Substitutions in a nanobody designed against a Flavobacterium DUF4298 protein

Our target was a DUF4298 domain-containing protein from Flavobacterium, with this sequence: MSRDNMDNLWNEVIKVLQVVKSKITSEIDLLWTHYNSVEELRSEINRIDYLLKDKNEKGLELLGYLFAPTGTFQEISMQNEWIEEYINLSSEFDTLYKILKT

The starting binder was this nanobody, numbered sequentially along its chain: EVQLVESGGGLVQPGGSLRLSCAASGFTFSKKRMSWVRQAPGKGLEWIGTIFRLGGTIYNPSLKSLVTISRDNSKNTLYLQMNSLRAEDTATYYCAAANVLGGLQDLSDLEYWGQGTTVTVSS

Structure prediction before any mutation:
């Protein structure tokens, strides 16, 4: 994979995370997650965003936990009526993850 | 009904440029990875590149300097810009969409295909 291709893939992951971030409002239902507040969730997302911008593979791993089946993004998407978008974003992330974790 | 319709092919001189379009309908275009693939006469399918739903692109390294893929999600249209064309770029050019799990260089994961548009580069 060329360096330019790799850079574009990292940027695409960041864009995926920004779409999820746009779904997280102050009124979001967190009932089935381990987060105690929207601020706590947003803080974790901002940390992941920083790691991704640094091309740090830890960012991919942490984001992977959030996207995993029964993970935070699945739970909040079901409770806040964007499950179809989650499925599409999760598929995109899975593809990007596999390529980036060579 | 899913449809992908390529256009913009034709005869072009060596060194010329050409822009191909792919009009998509019957699915949510903005949520799909899209690819361009070509097939030269008597040859197998050659992956050109893939554009992700949010605009990131990857290219076949041997074609990277020749091509640019873009998308306009508001028009459900995929584009392939080709420059500095040579006789070896003569081919039928296809646009294709991956299924939800489908991939990049593995052409078997491309679920929907257009009929293709033919580009002939000849002096």
């Amino acid at each position: 994979m060329s360096r330019d291709n790799m850079d574009n893939l990292w940027n695409e992951v960041i864009k995926v995370l920004q779409v999820v971030k746009s779904k997280i409002t102050s009124e979001i239902d967190l009932l089935w997650t381990h987060y105690n507040s929207v601020e706590e969730l947003r803080s974790e997302i901002n940390r992941i965003d920083y790691l991704l911008k640094d091309k740090n593979e830890k960012g991919l791993e942490l984001l992977g936990y959030l996207f995993a089946p029964t993970g935070t993004f699945q739970e909040i998407s079901m409770q806040n009526e964007w499950i179809e978008e989650y499925i599409n974003l999760s598929s995109e992330f899975d593809t990007l993850y596999k390529i980036l974790k060579t | 009904e899913v449809q992908l319709v390529e256009s913009g092919g034709g005869l072009v001189q060596p060194g010329g440029s050409l822009r191909l379009s792919c009009a998509a309908s019957g699915f949510t275009f903005s949520k799909k990875r899209m690819s361009w693939v070509r097939q030269a006469p008597g040859k197998g399918l050659e992956w050109i590149g893939t554009i992700f739903r949010l605009g990131g692109t990857i290219y076949n390294p041997s074609l990277k300097s020749l091509v640019t893929i873009s998308r306009d999600n508001s028009k459900n249209t995929l584009y392939l810009q080709m420059n500095s064309l040579r006789a070896e770029d003569t081919a039928t050019y296809y646009c294709a969409a991956a299924n939800v799990l489908g991939g990049l260089q593995d052409l078997s994961d491309l679920e929907y295909w257009g009929q293709g548009t033919t580009v002939t580069v000849s002096s």

Every structure and binding effect described here was predicted by a model, and none should be taken as an experimental result.

The first mutant put histidine in place of Val100, in the binder's CDR3, and was computed to be neutral. Valine had made a backbone hydrogen bond with the target's Ser91, and histidine both hydrogen-bonded to that serine and packed against it. Elsewhere, the binder's Lys31 lost its salt bridge to target Glu85, and its Leu54 came away from target Val19, so gains and losses may have cancelled. The starting design remained our baseline, the best design so far.

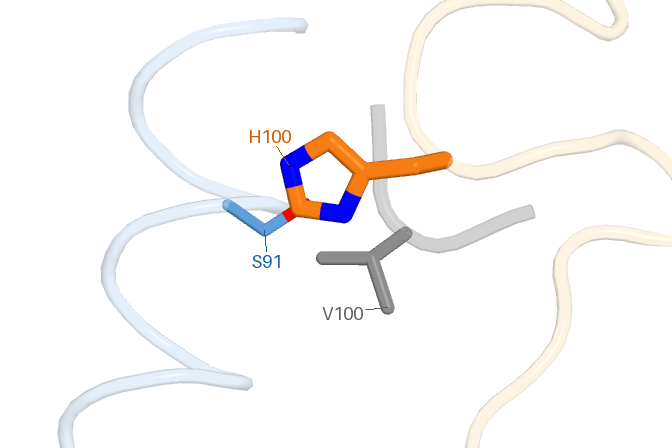
Histidine in place of Val100 beside target Ser91, with the old side chain gray, the new one orange and the target's residues blue. Dashes in these pictures mark polar contacts in a single prediction; the text counts only contacts that most of the models share.

Next came leucine in place of Phe52, in CDR2, which was computed to be favorable. The phenylalanine ring had rested against the target's Leu9, Glu12, Glu92 and Leu96, whereas leucine reached only Glu12. The binder's Arg33 also lost its packing with target Glu92 and its hydrogen bond to Thr95, while binder Lys31 switched its salt bridge from Glu85 to Glu84. These thinner contacts did not explain the gain, but Leu52 entered the baseline.

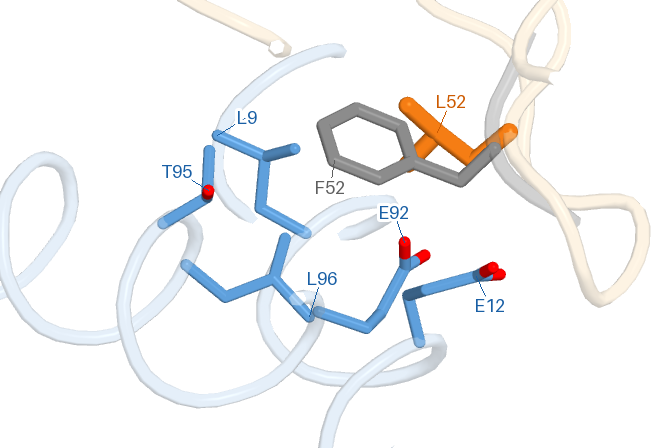
Leucine in place of Phe52, with target Leu9, Glu12, Glu92, Thr95 and Leu96.

Asparagine in place of both Arg33, in CDR1, and Leu52 was computed to be strongly unfavorable. The arginine had formed a salt bridge with target Glu92, and the leucine had lain against target Glu12. The mutant could not be placed reliably on the target, so there were no new contacts to read. Losing a charge and a nonpolar surface together may have been too much, and the baseline stood.

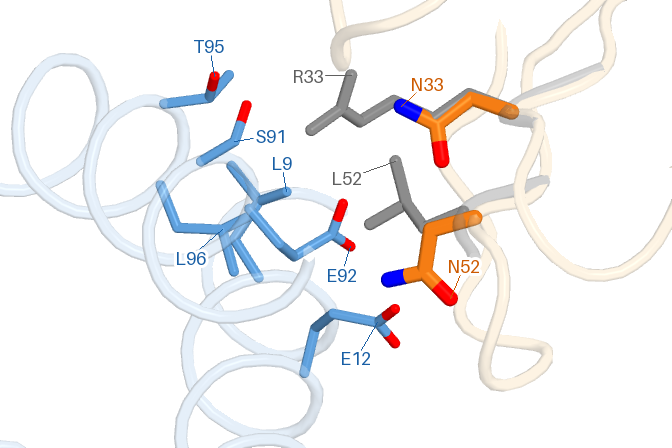
Asparagine in place of Arg33 and Leu52, overlaid on the earlier pose near target Leu9, Glu12, Glu92, Thr95 and Leu96.

With threonine in place of Lys31, also in CDR1, the computed effect was favorable. Lysine had paired with the target's Glu84 and packed against Asn88, while the shorter threonine only grazed Asn88. Meanwhile, the binder's Arg53 gained backbone hydrogen bonds with target Glu12 and Glu92. Perhaps giving up the salt bridge let CDR2 settle more closely. Thr31 was carried forward.

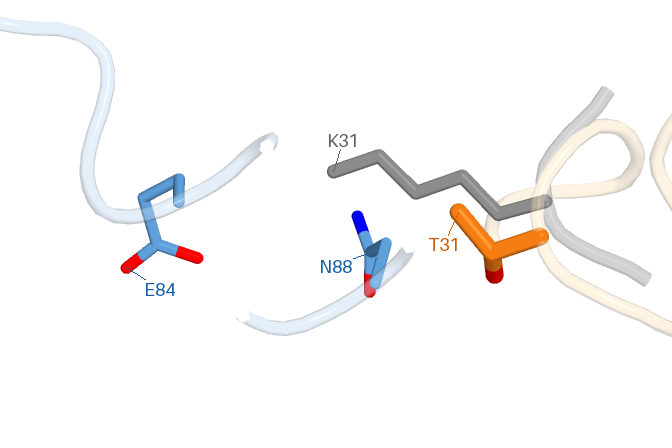
Threonine in place of Lys31, beside target Glu84 and Asn88.

A CDR2 mutant with tyrosine in place of Arg53 and arginine in place of Gly56 was computed to be highly unfavorable. Arg53 had packed against target Glu92 and formed a salt bridge with it, within a web of hydrogen bonds to Glu12, Asn88, Ser91 and Glu92. Gly56 had made a backbone hydrogen bond with target Glu12. No trustworthy arrangement of the complex emerged, and the pair was dropped. Either the lost charge at 53 or the added bulk at 56 could have been responsible.

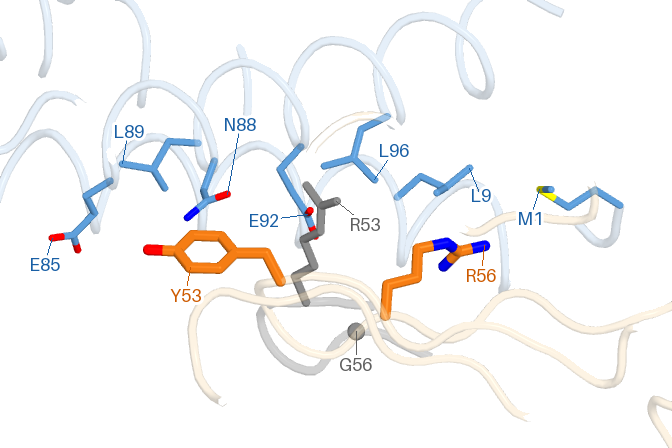
Tyrosine in place of Arg53 and arginine in place of Gly56, with target residues including Leu9, Glu85, Asn88 and Glu92.

Histidine in place of Leu52, together with threonine in place of Tyr59 in CDR2, was computed to be unfavorable by a wide margin. In the baseline, Leu52 had leaned on target Glu12 and Tyr59 had shared a backbone hydrogen bond with target Asn5. The mutant's position on the target was uncertain. A polar ring may have been ill suited to the area near the target's Leu9 and Leu96, though the substitutions were not tested apart. Neither was kept.

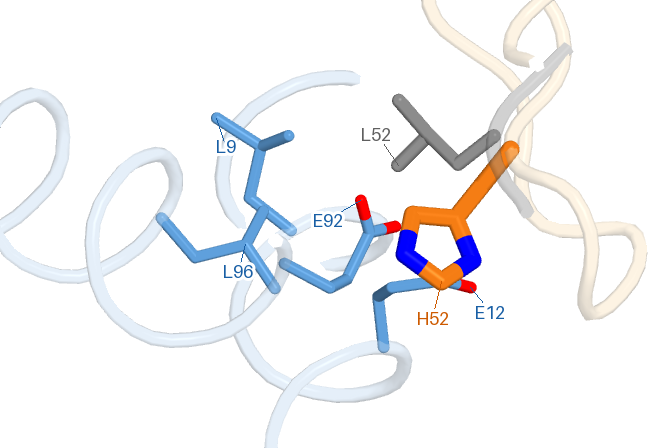
Histidine in place of Leu52, overlaid on the earlier pose with target Leu9, Glu12, Glu92 and Leu96.

Serine in place of Gly56 was computed to be favorable. It preserved glycine's backbone hydrogen bond with target Glu12, packed against Asn8 and Glu12, and added hydrogen bonds to Lys15 and to both the side chain and backbone of Glu12. A small hydroxyl group can donate and accept hydrogen bonds, which plausibly suited a helix face bearing both charges. Ser56 joined the baseline.

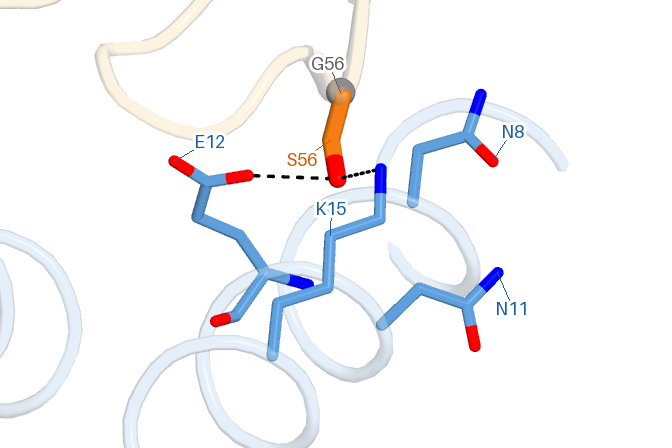
Serine in place of Gly56, facing target Asn8, Asn11, Glu12 and Lys15.

The following mutant had arginine in place of Ser56 and tyrosine in place of Gln105, in CDR3, and its computed effect was strongly unfavorable. Gln105 had only brushed target Met1, whereas Ser56 had been closely engaged with Asn8, Glu12 and Lys15. The model found no dependable fit for the mutant. A long arginine in the serine's small space seemed the likelier cause, although it was never tried alone. The baseline was unchanged.

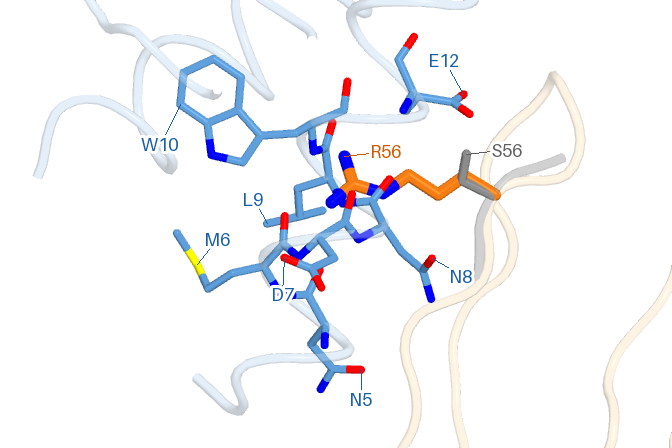
Arginine in place of Ser56, overlaid on the earlier pose near target residues including Asn5, Asn8, Leu9 and Glu12.

Then came isoleucine in place of Arg33 with phenylalanine in place of Leu52, a combination computed to be favorable. Isoleucine gave up the salt bridge to target Glu92 but still packed against Thr95, and the restored ring again reached beyond Glu12 to Leu9, Glu92 and Leu96. In CDR3, Val100 gained packing with target Ser91, and Leu101 a backbone hydrogen bond with Thr95. The binder's Arg53 and Ser56 each lost a hydrogen bond with target Glu12.

Recall that leucine had been preferred at 52 while arginine occupied 33. The ring may have fitted better alongside a compact, nonpolar partner, but positions 31 and 56 had also changed since then, and neither substitution could take the credit alone. Both went into the baseline.

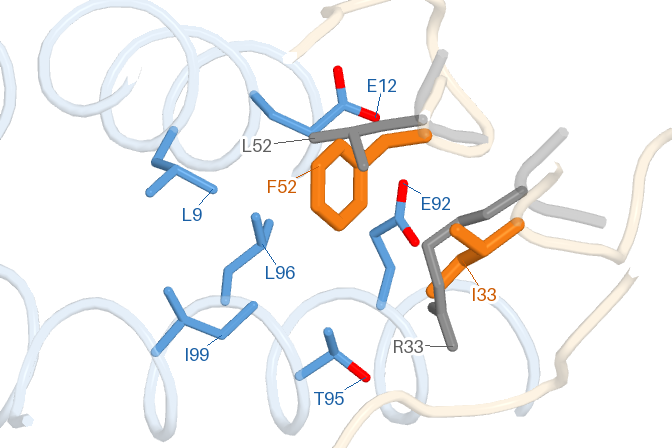
Isoleucine in place of Arg33 and phenylalanine in place of Leu52, with target Leu9, Glu12, Glu92, Thr95, Leu96 and Ile99.

In CDR3, phenylalanine in place of Leu101 was computed to be neutral. It exchanged leucine's backbone hydrogen bond with target Thr95 for packing against Ile99. The binder's Phe52 also reached Ile99, and its Arg53 gained contacts with Glu12 and Ser91. Against that, binder Ile33, Val100 and Leu104 came away from Thr95, Ser91 and Ile99, respectively. The contacts seemed merely redistributed, and Leu101 stayed.

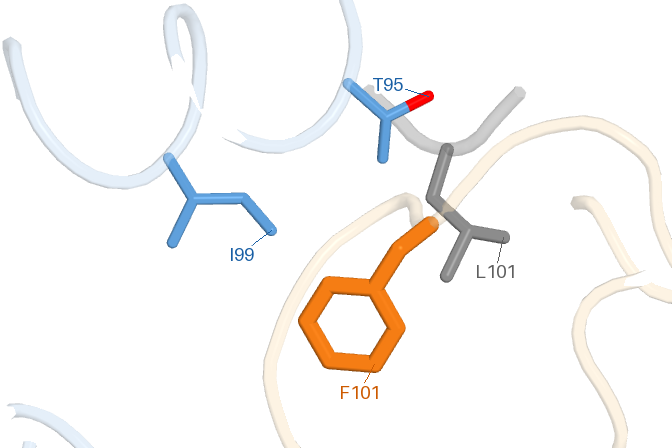
Phenylalanine in place of Leu101, beside target Thr95 and Ile99.

Lysine in place of Leu54, in CDR2, was computed to be severely unfavorable. Leucine had nestled among the target's Glu12, Lys15, Val16 and Val19, with backbone hydrogen bonds to Glu12 and Lys15. With lysine, no reliable binding mode was predicted. A likely reason was the cost of burying a positive charge against the valines, close to the target's own Lys15. The baseline kept its leucine.

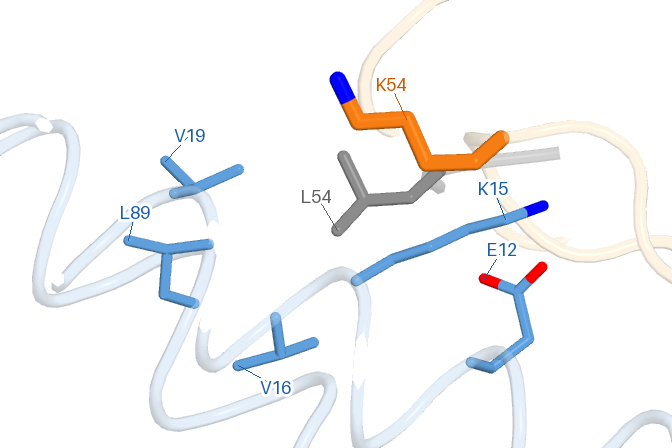
Lysine in place of Leu54, with target Glu12, Lys15, Val16, Val19 and Leu89.

One residue along, tyrosine in place of Gly55 made no appreciable computed difference. Glycine had only skimmed the target's Glu12 and Lys15, and the much larger tyrosine did the same. The ring presumably found room without finding a partner, and it was not adopted.

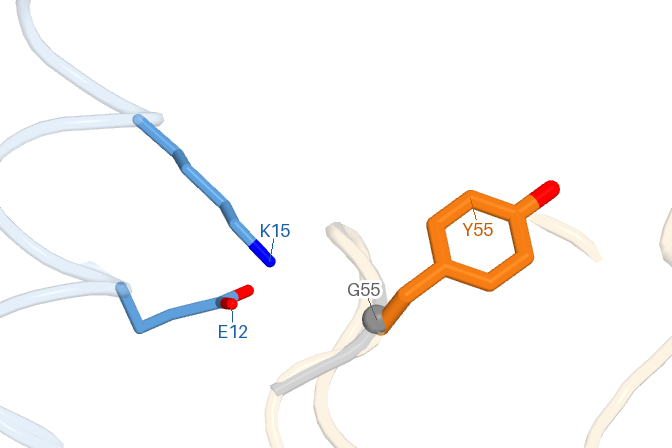
Tyrosine in place of Gly55, near target Glu12 and Lys15.

Further along CDR2, leucine in place of Thr57 and histidine in place of Tyr59 were together computed to be neutral. Before and after, position 57 made a backbone hydrogen bond with target Asn8, and position 59 did so with Asn5. Such bonds need no particular side chain, which probably explained the tolerance. The baseline stayed as it was.

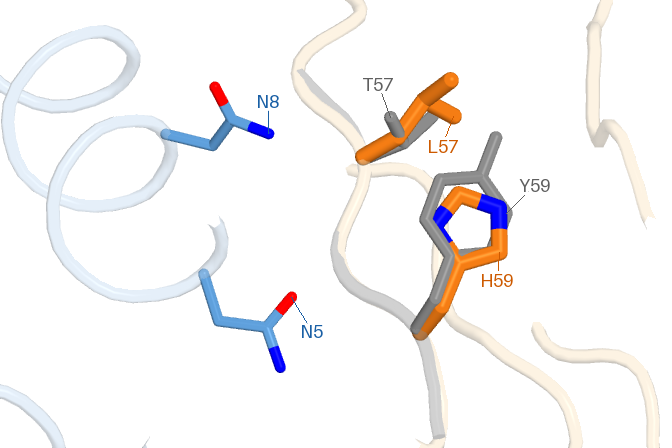
Leucine in place of Thr57 and histidine in place of Tyr59, with target Asn5 and Asn8.

For glutamine in place of Leu101, the computed outcome was unfavorable. The backbone hydrogen bond with target Thr95 gave way to glancing contacts with Ser91, Asp94, Thr95 and Lys98. The binder's Arg53 also lost its salt bridge to target Glu92, and its Leu104 left Met1. Phenylalanine had shed the same backbone bond without penalty, so the trouble may have been a polar side chain that offered no packing in return. Leu101 was retained.

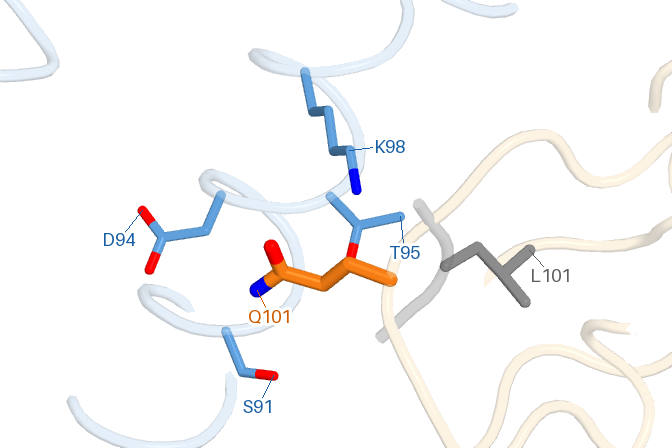
Glutamine in place of Leu101, with target Ser91, Asp94, Thr95 and Lys98.

Asparagine in place of Ser56, paired with isoleucine in place of Thr57, was computed to be neither favorable nor unfavorable. Asparagine kept the packing with target Asn8 and Glu12 and the hydrogen bonds to Glu12, and it reached Asn11 but lost the bond to Lys15. Isoleucine preserved the backbone bond with Asn8, and binder Arg53 regained one with Glu12. Another small polar residue apparently served about as well as serine, and the baseline held.

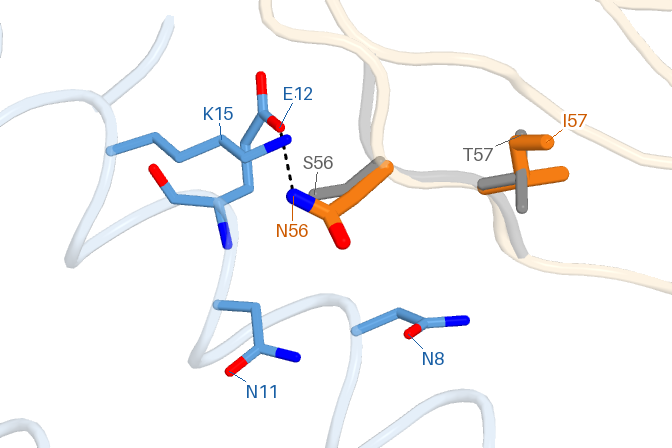
Asparagine in place of Ser56 and isoleucine in place of Thr57, facing target Asn8, Asn11, Glu12 and Lys15.

A mutant with glutamine in place of Gly55 and lysine in place of Leu101 was computed to be unfavorable. Position 55 remained at the fringe of target Glu12 and Lys15, while lysine lost the backbone bond with Thr95 and scarcely reached Thr95 or Lys98. The binder's Arg53 moved its salt bridge from Glu92 to Glu85, and its Leu104 shifted from Met1 to Thr95. The resemblance to the Gln101 mutant pointed toward position 101, without proving it. Neither substitution was kept.

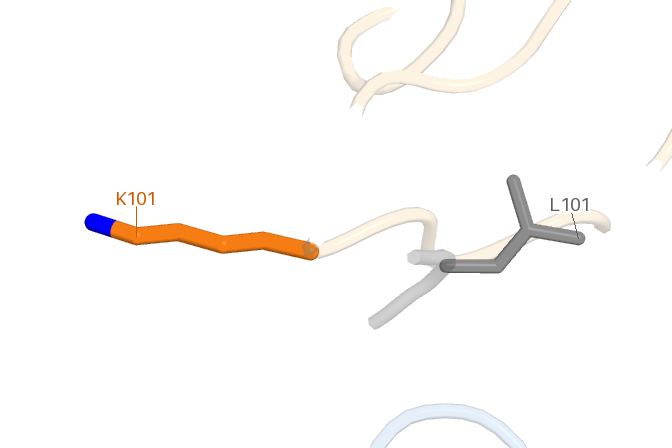
Lysine in place of Leu101, with the old binder overlaid on the new pose and no target residue near enough to draw.

Serine in place of Phe52 was computed to be strongly unfavorable. The ring had spanned two helical stretches of the target, with Leu9 and Glu12 on one side and Glu92 and Leu96 on the other. With serine, the model could not settle on a placement. A small polar group probably left that partly nonpolar surface uncovered, in keeping with the paired mutants that had asparagine or histidine here. Phe52 stayed.

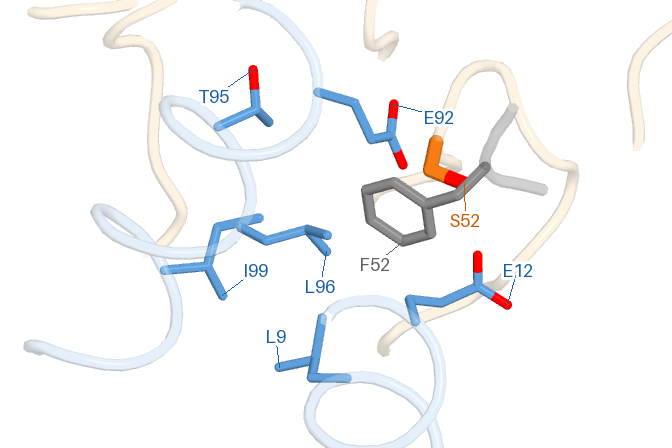
Serine in place of Phe52, with target Leu9, Glu12, Glu92, Thr95, Leu96 and Ile99.

The best design overall therefore had threonine in place of Lys31, isoleucine in place of Arg33 and serine in place of Gly56, with position 52 back at phenylalanine. It was computed to be far more favorable than the start, and its interface was predicted with confidence. This was its sequence: EVQLVESGGGLVQPGGSLRLSCAASGFTFSTKIMSWVRQAPGKGLEWIGTIFRLGSTIYNPSLKSLVTISRDNSKNTLYLQMNSLRAEDTATYYCAAANVLGGLQDLSDLEYWGQGTTVTVSS

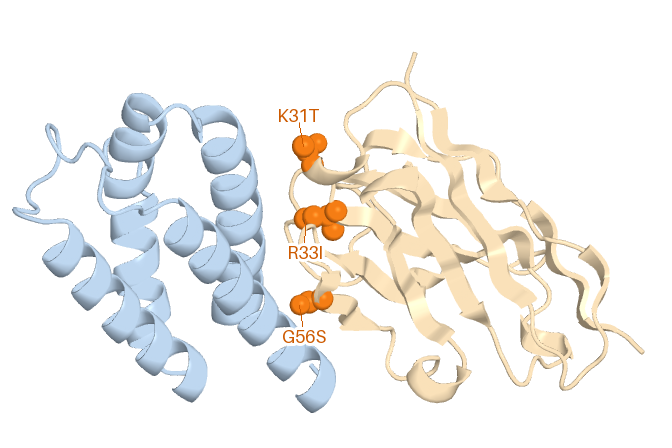
The whole final complex, with the target pale blue, the binder pale orange and the side chains that differ from the start as orange spheres.

So what did this target want from a binder? The predictions favored an interface carried by CDR2. Position 52 called for a sizeable hydrophobic side chain, in the best design a phenylalanine reaching the target's Leu9 and Leu96. Leucine at 54 suited the target's Val16 and Val19, and a small polar residue at 56, serine or asparagine, suited Glu12. Arginine at 53 paired with target Glu92 and looked worth keeping, although it was never replaced on its own.

Around that core, the predictions favored threonine at 31 against target Asn88, isoleucine at 33 against Thr95 when accompanied by Phe52, and a hydrophobic residue at 101. The binder's Ile58, Val100 and Leu104 added packing, and its framework Lys64 formed a salt bridge with target Asp4. Positions 55, 57, 59 and 100 accepted the alternatives tried without benefit. What the predictions argued against was a polar residue at 52 or 101, a lysine at 54 and, less certainly, an arginine at 56.